Design review of a minibinder against a Pseudomonas DUF1824 family protein

The surface that the binder covers on this Pseudomonas DUF1824 family protein combines a helical face rich in alanine and valine, a short piece of strand, neighboring loops and the C-terminal tail. The binder is a 63-residue minibinder that meets it with two helices and an N-terminal loop. All structures and binding effects described here are computed, and none has been measured.

The target sequence, possibly one domain of the full protein, is MDTCQSFSTVEIKNLVFQHLCDCSPAQQVVFAACRVPFYACTRLRFGEPEDVLVVAELPNGILYFGEGDEGFGLGLPDGQGRLHCQGQYALALTQALSRAGFHR

The starting binder is PPLTPEERRFLEEAAEKGRATRARIQRELRYARKQGNPEMHARASDALIIIQQALDVIQDLLA

This is the structural model for those sequences.
Amino acid sequence: MDTCQSFSTVEIKNLVFQHLCDCSPAQQVVFAACRVPFYACTRLRFGEPEDVLVVAELPNGILYFGEGDEGFGLGLPDGQGRLHCQGQYALALTQALSRAGFHR
Amino acid sequence: PPLTPEERRFLEEAAEKGRATRARIQRELRYARKQGNPEMHARASDALIIIQQALDVIQDLLA
């Protein structure tokens, strides 16, 4: 197994908490409403698969954390259990929420 | 500042998702009570407070 260890659930929860401190109060409540128990998913970017961790299911897209990116991104489900990358990735949480269409 | 139509739809759907999340947490509370697991119960109780506060704020924004 690769020595590059996956982030644990606790580590991701702590990182989300850190990022939420930079989000507006409105963004924080939107995230709280849309958060899900974390689950793994495959992101496709230019046809290249990468494992990502889904942290919220927003009205306009699936919010994920990319361990390789060390940041957040948005994806659209493809009906096959994969996520197609929607725009920029490796974002701060507040940036990802803004790009999902909620700027408050 | 008034909500744009897009922001309103976003918040309405977020509230719907939040109500589903609240229901899941309520089931987790019932499970924790059956198991006699105080740590699980405390975590679910804290999560319930957070989700209810989030729903209250979303409702205020939609008003």
């Amino acid at each position: 197994m690769d020595t590059c260890q996956s982030f644990s659930t606790v580590e991701i929860k702590n990182l989300v908490f850190q990022h939420l401190c930079d989000c507006s109060p409105a963004q924080q409540v939107v995230f709280a409403a849309c958060r899900v128990p974390f689950y793994a998913c495959t992101r496709l970017r230019f046809g290249e698969p990468e494992d990502v961790l889904v942290v919220a299911e927003l009205p306009n897209g699936i919010l994920y954390f990319g361990e390789g990116d060390e940041g957040f991104g948005l994806g659209l489900p493809d009906g096959q259990g994969r996520l197609h990358c929607q725009g920029q990735y490796a974002l701060a949480l507040t940036q990802a929420l803004s790009r999902a269409g909620f700027h408050r | 500042p008034p909500l744009t139509p897009e922001e309103r739809r976003f918040l309405e759907e977020a509230a719907e998702k939040g109500r589903a999340t609240r229901a899941r947490i309520q089931r987790e509370l019932r499970y924790a009570r059956k198991q006699g697991n105080p740590e699980m119960h405390a975590r679910a109780s804290d999560a319930l407070i957070i989700i209810q506060q989030a729903l209250d704020v979303i409702q205020d924004l939609l008003a």

Each design mutates the running best and is compared with it. Mutated positions always belong to the binder.

With leucine in place of Arg24, the binder is predicted to hold the target much more loosely. Arg24, in the first helix, rests against the target's Pro37. Leucine makes no steady contact, and the binder takes a different pose. Arginine's longer side chain may be needed to reach this loop. The starting design remains the running best.

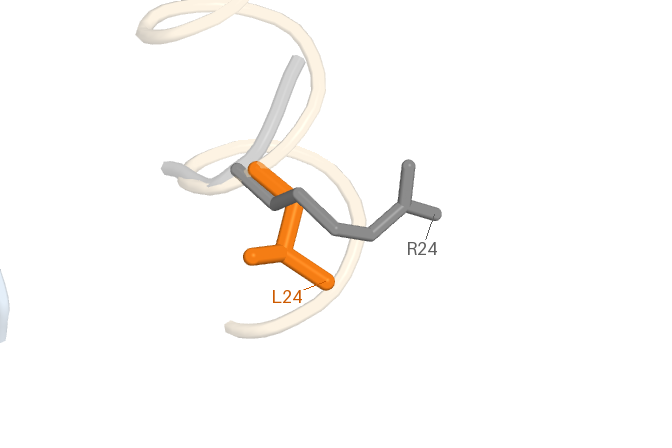
Leucine in place of Arg24, with the old binder laid onto the new pose and the old side chain gray, the new one orange and no target residue (blue in the close-ups) near enough to draw. Only one of the repeated predictions is pictured each time, with dashes for its possible hydrogen bonds; the text counts only contacts that most of the models share.

For tryptophan in place of Leu3, the model expects binding to fall sharply. Leu3 sits in the N-terminal loop and lies against the target's Arg104, which also forms hydrogen bonds with binder Pro1 and Pro2 and a salt bridge with binder Glu7. The variant has no reliable pose, perhaps because a bulky indole crowds this cluster. Leucine stays.

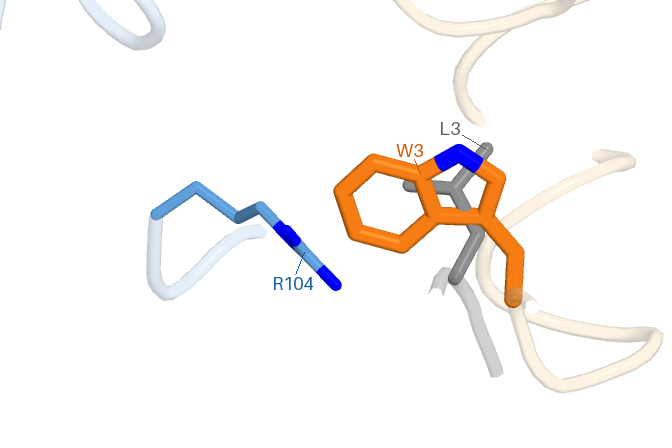
Tryptophan in place of Leu3 near target Arg104, overlaid on the earlier pose.

Phenylalanine in place of Leu11, together with alanine in place of Lys17, appears to hurt predicted binding badly. In the first helix, Leu11 meets the target's Phe102, while Lys17 stretches across target Cys34, Glu57, Leu58 and Pro59. The variant cannot be placed with confidence. Crowding by the ring or loss of lysine's long chain could be responsible, and neither mutation is kept.

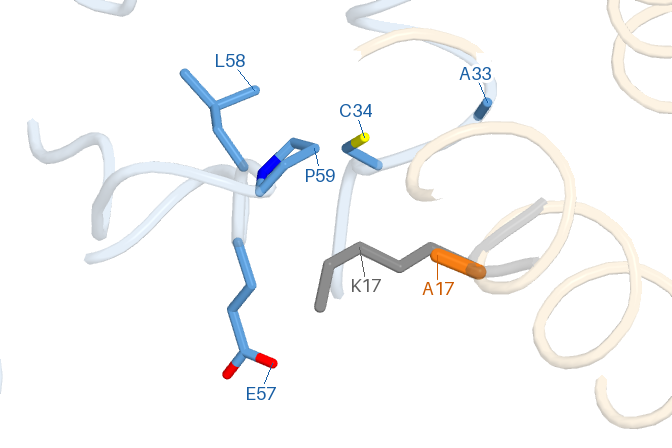
Alanine in place of Lys17 near target Ala33, Cys34, Glu57, Leu58 and Pro59, overlaid on the earlier pose.

Given proline in place of Ala14 and glutamine in place of Ala54, predicted binding drops steeply. Ala14, in the first helix, only grazes target Ala33, Cys34 and Pro59, and Ala54, in the second, sits against target Val29. No dependable pose emerges. Proline tends to break a helix and glutamine brings a larger, polar group to a nonpolar face, so either could be the cause. Both alanines stay.

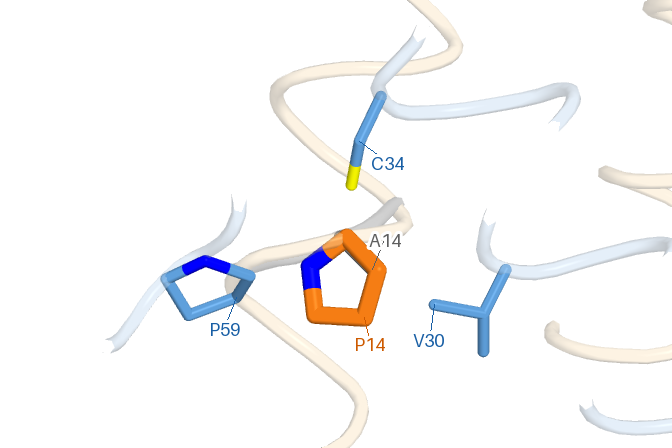
Proline in place of Ala14 near target Val30, Cys34 and Pro59, overlaid on the earlier pose.

With alanine in place of Val57, the model expects improved binding. This second-helix position contacts the target's Val29 both before and after the mutation. Elsewhere, binder Ala54 gains contact with target Ala32 and Ala33, and binder Leu61 with target Ala26. The smaller side chain, which also suits a helix better than valine does, probably lets the two surfaces settle closer. This design becomes the running best.

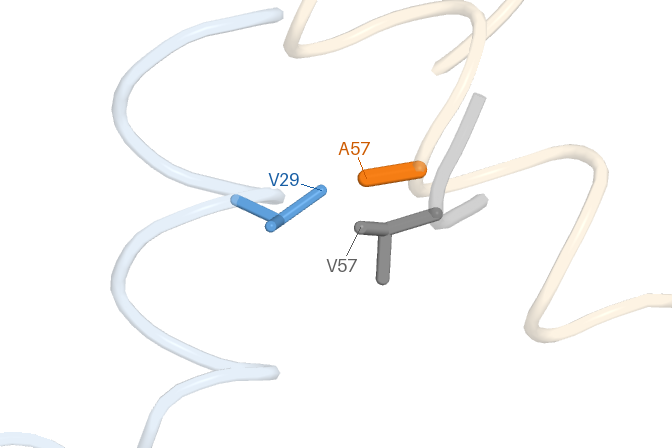
Alanine in place of Val57, beside target Val29.

Serine in place of Thr21 is predicted to make the binder bind more strongly. In the starting design, this first-helix threonine forms a hydrogen bond with the backbone of target Ala33, but in the running best it only brushes Ala33 and Arg35. Serine does the same, and binder Leu61 loses its contact with target Ala26, so the contacts do not explain the gain. Ser21 joins Ala57 in the running best.

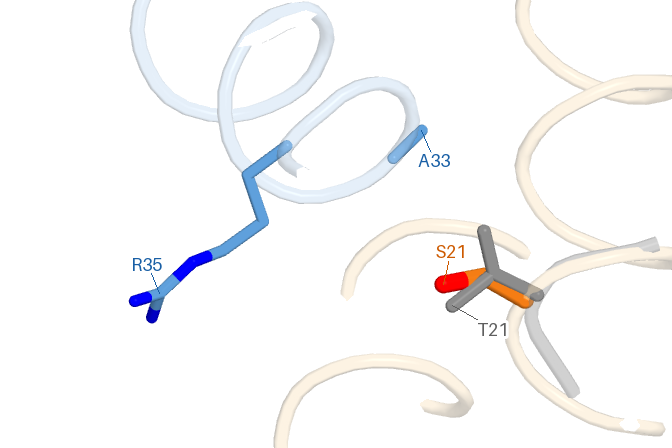
Serine in place of Thr21, beside target Ala33 and Arg35.

With isoleucine in place of Ala54, the modelled binder grips the target far more loosely. Ala54 now lies against the target's Ala32, whereas the isoleucine variant finds no reliable pose. The helices seem to approach too closely here for a branched side chain, a reading that also fits the earlier design with glutamine. Alanine is retained.

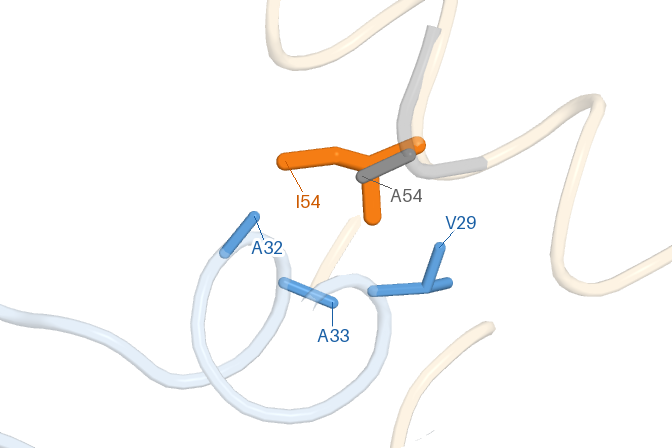
Isoleucine in place of Ala54 near target Val29, Ala32 and Ala33, overlaid on the earlier pose.

For valine in place of Phe10 with glutamate in place of Arg24, the model expects a large fall in binding. Phe10, in the first helix, spans target Val30, Pro59, Asn60 and Phe102, and Arg24 reaches target Pro37. The variant's placement is uncertain. Valine is probably too small to cover the same patch, while glutamate shortens position 24 and reverses its charge. Their effects cannot be separated, and both are discarded.

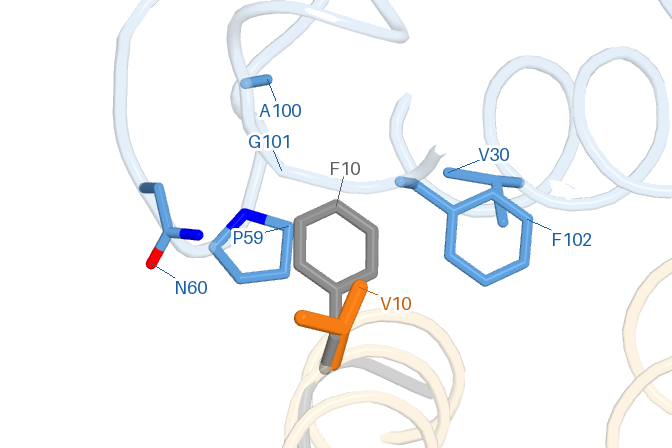
Valine in place of Phe10 near target Val30, Pro59, Asn60, Ala100, Gly101 and Phe102, overlaid on the earlier pose.

Lysine in place of Leu11, paired with leucine in place of Arg24, seems in the prediction to do severe harm to binding. The original side chains meet target Phe102 and Pro37 respectively, and without them no convincing pose is found. A charged group may sit poorly by the phenyl ring, but leucine at 24 already causes a large predicted loss alone, so this says little about lysine. Neither is carried forward.

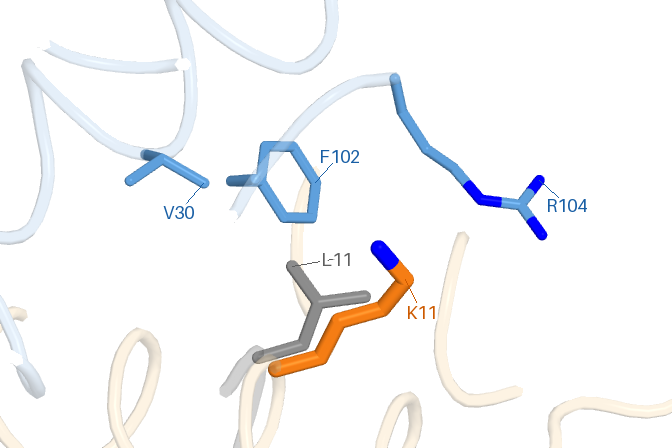
Lysine in place of Leu11 near target Val30, Phe102 and Arg104, overlaid on the earlier pose.

Predicted binding drops with threonine in place of Ser21 and glutamate in place of Gln52. Either residue at 21 only skims target Ala33 and Arg35, and position 52, in the second helix, has no steady contact in either form. The contacts offer no explanation. The loss agrees with the earlier preference for serine, though the added negative charge may also contribute. The running best is unchanged.

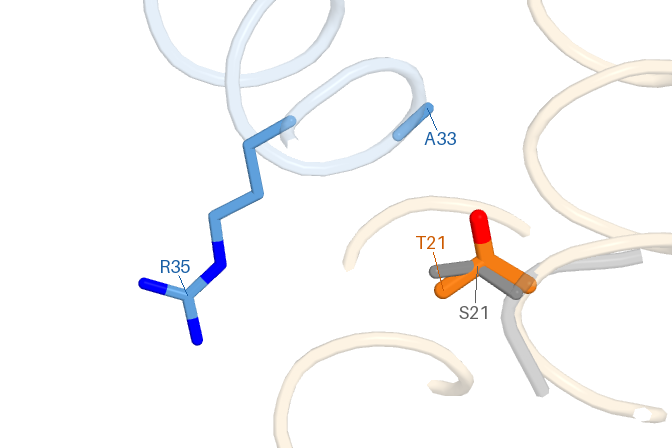
Threonine in place of Ser21, beside target Ala33 and Arg35.

Given glycine in place of Ala14 and arginine in place of Ala57, the model expects greatly diminished binding. Ala14 lightly touches target Ala33, Cys34 and Pro59, and Ala57 faces target Val29. The variant yields no trustworthy pose. Glycine could loosen the first helix, and arginine adds bulk and charge where a smaller residue is favored over valine. Either might account for the loss, and both are dropped.

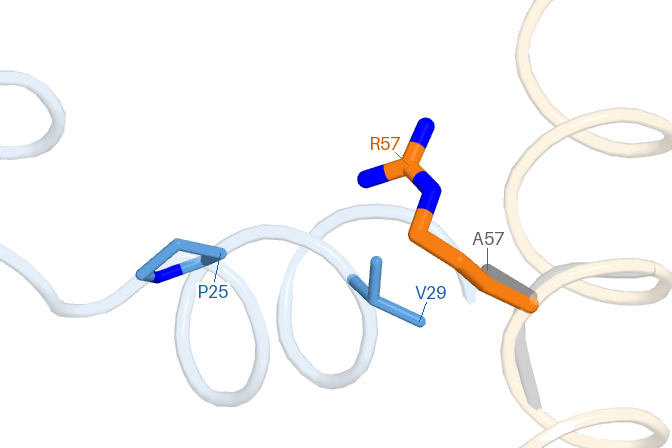
Arginine in place of Ala57 near target Pro25 and Val29, overlaid on the earlier pose.

Valine in place of Ile50 leaves predicted binding about equal to that of the running best. Neither side chain makes steady contact with the target from this second-helix position, which is probably why removing a methyl group matters little. Isoleucine stays.

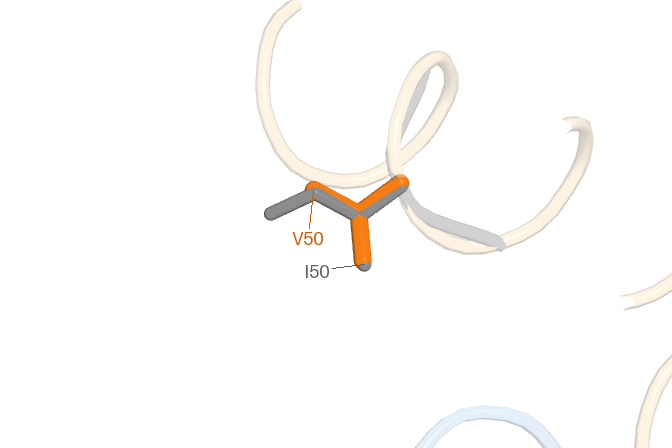
Valine in place of Ile50, with no target residue near enough to draw.

With serine in place of Phe10 and leucine in place of Glu13, the binder is predicted to bind much more weakly. Phe10 covers target Val30, Pro59, Asn60 and Phe102, and Glu13, a turn further along, leans on Pro59. Neither replacement keeps a steady contact. The pose shifts, binder Pro1 and Leu3 let go of target Arg104, and binder Leu11 leaves target Phe102. This suggests that the aromatic ring anchors this end of the binder, although leucine's part is not isolated. Both mutations are set aside.

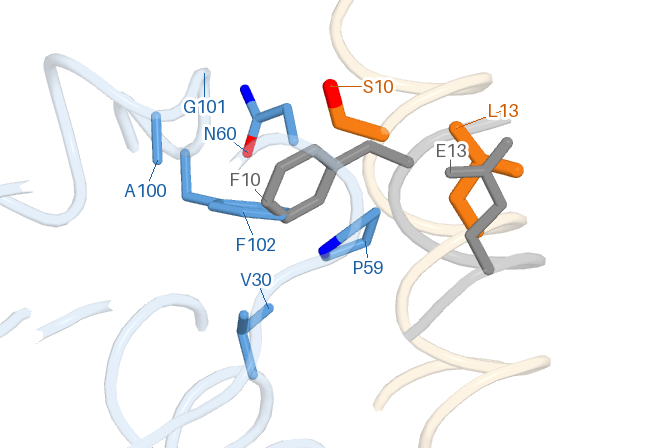
Serine in place of Phe10 and leucine in place of Glu13, with target Val30, Pro59, Asn60, Ala100, Gly101 and Phe102.

For glycine in place of Glu13 with leucine in place of Ile51, the model expects binding to rise. Glycine keeps only a faint touch on target Pro59, and binder Lys17 loses contact with target Leu58 and Pro59. In the second helix, leucine rests on target Ala33 as isoleucine does. These contacts do not account for the gain. Leucine may fit the helix better, or losing a negative charge near target Glu57 may help, but neither mutation can be credited alone. Both enter the running best.

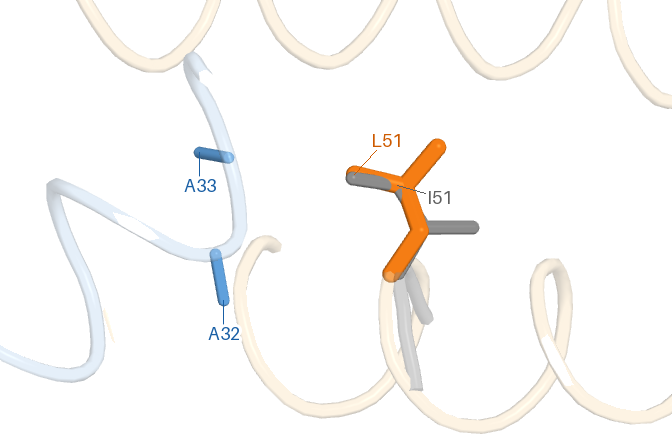
Leucine in place of Ile51, beside target Ala32 and Ala33.

Glutamate in place of Pro1 looks roughly neutral for predicted binding. The backbone hydrogen bond with target Arg104 persists, and the new carboxylate forms no salt bridge with it. A bond made through the backbone plausibly depends little on the side chain. Proline is kept.

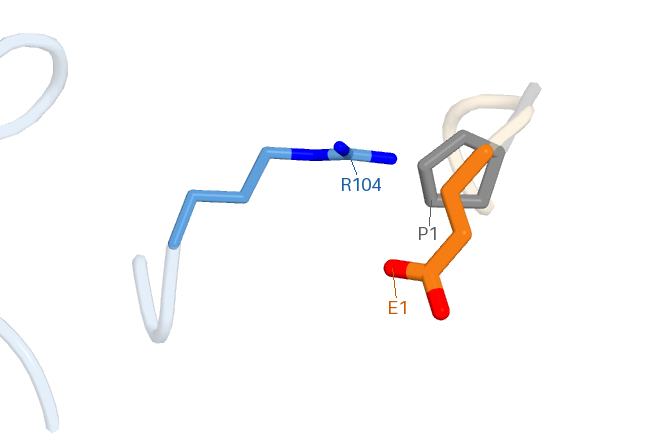
Glutamate in place of Pro1, beside target Arg104.

Given isoleucine in place of Arg24, predicted binding falls a long way. Arginine reaches target Pro37, but the isoleucine variant has no well-defined pose. As with leucine, a shorter, nonpolar side chain fails to substitute, which suggests a need for arginine's length, its charge or both. Arg24 stays.

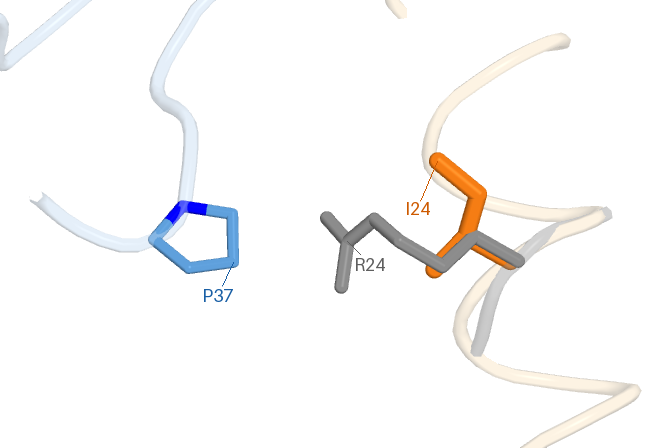
Isoleucine in place of Arg24 near target Pro37, overlaid on the earlier pose.

With histidine in place of Pro1, the model expects essentially unaltered binding. Histidine still forms a hydrogen bond with target Arg104. The backbone hydrogen bond between binder Gly18 and target Ala33 disappears, without evident cost. The first position again appears tolerant, and the running best keeps proline.

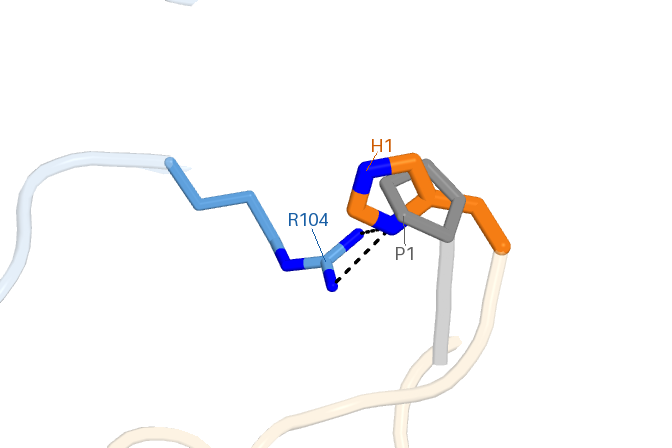
Histidine in place of Pro1, beside target Arg104.

The best design overall has glycine in place of Glu13, serine in place of Thr21, leucine in place of Ile51 and alanine in place of Val57. It is predicted to bind far better than the starting design, and its interface is modelled with confidence.

Its sequence is PPLTPEERRFLEGAAEKGRASRARIQRELRYARKQGNPEMHARASDALIILQQALDAIQDLLA

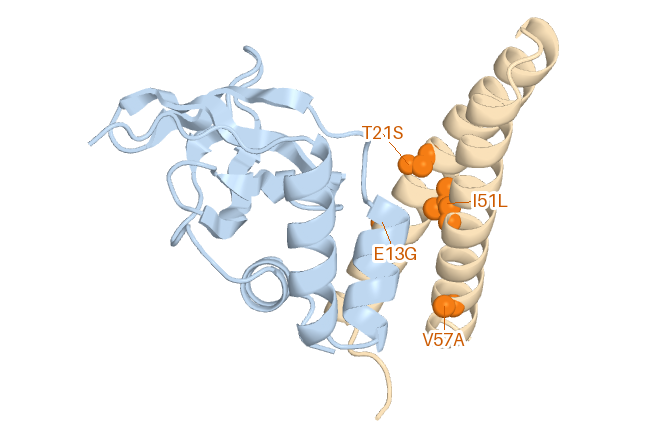
The final complex, with the target pale blue, the binder pale orange and side chains that differ from the start as orange spheres.

The predictions favor a close, nonpolar fit against the target's helical face at Val29, Ala32 and Ala33. Binder positions 54 and 57 do best as alanine, flanked by Leu51 and Ile58, and bulk there is best avoided. Along the first helix, serine is favored over threonine at 21, and Gly18 approaches target Ala33 backbone to backbone. The best design also keeps Ala14, though proline and glycine there appear only alongside other mutations.

Beyond that face, the predictions favor arginine at binder position 24, reaching target Pro37, over leucine or isoleucine. They also support keeping an aromatic Phe10 on the patch around target Val30, Pro59 and Phe102, Leu11 on target Phe102, and the long Lys17 by target Cys34 and Glu57, although that evidence comes from paired mutations. Target Arg104 is served by the binder's N-terminal backbone, the acidic Glu7 and a medium-sized Leu3, where tryptophan should be avoided. Binder positions 1 and 50 tolerate the substitutions tried, with no predicted gain.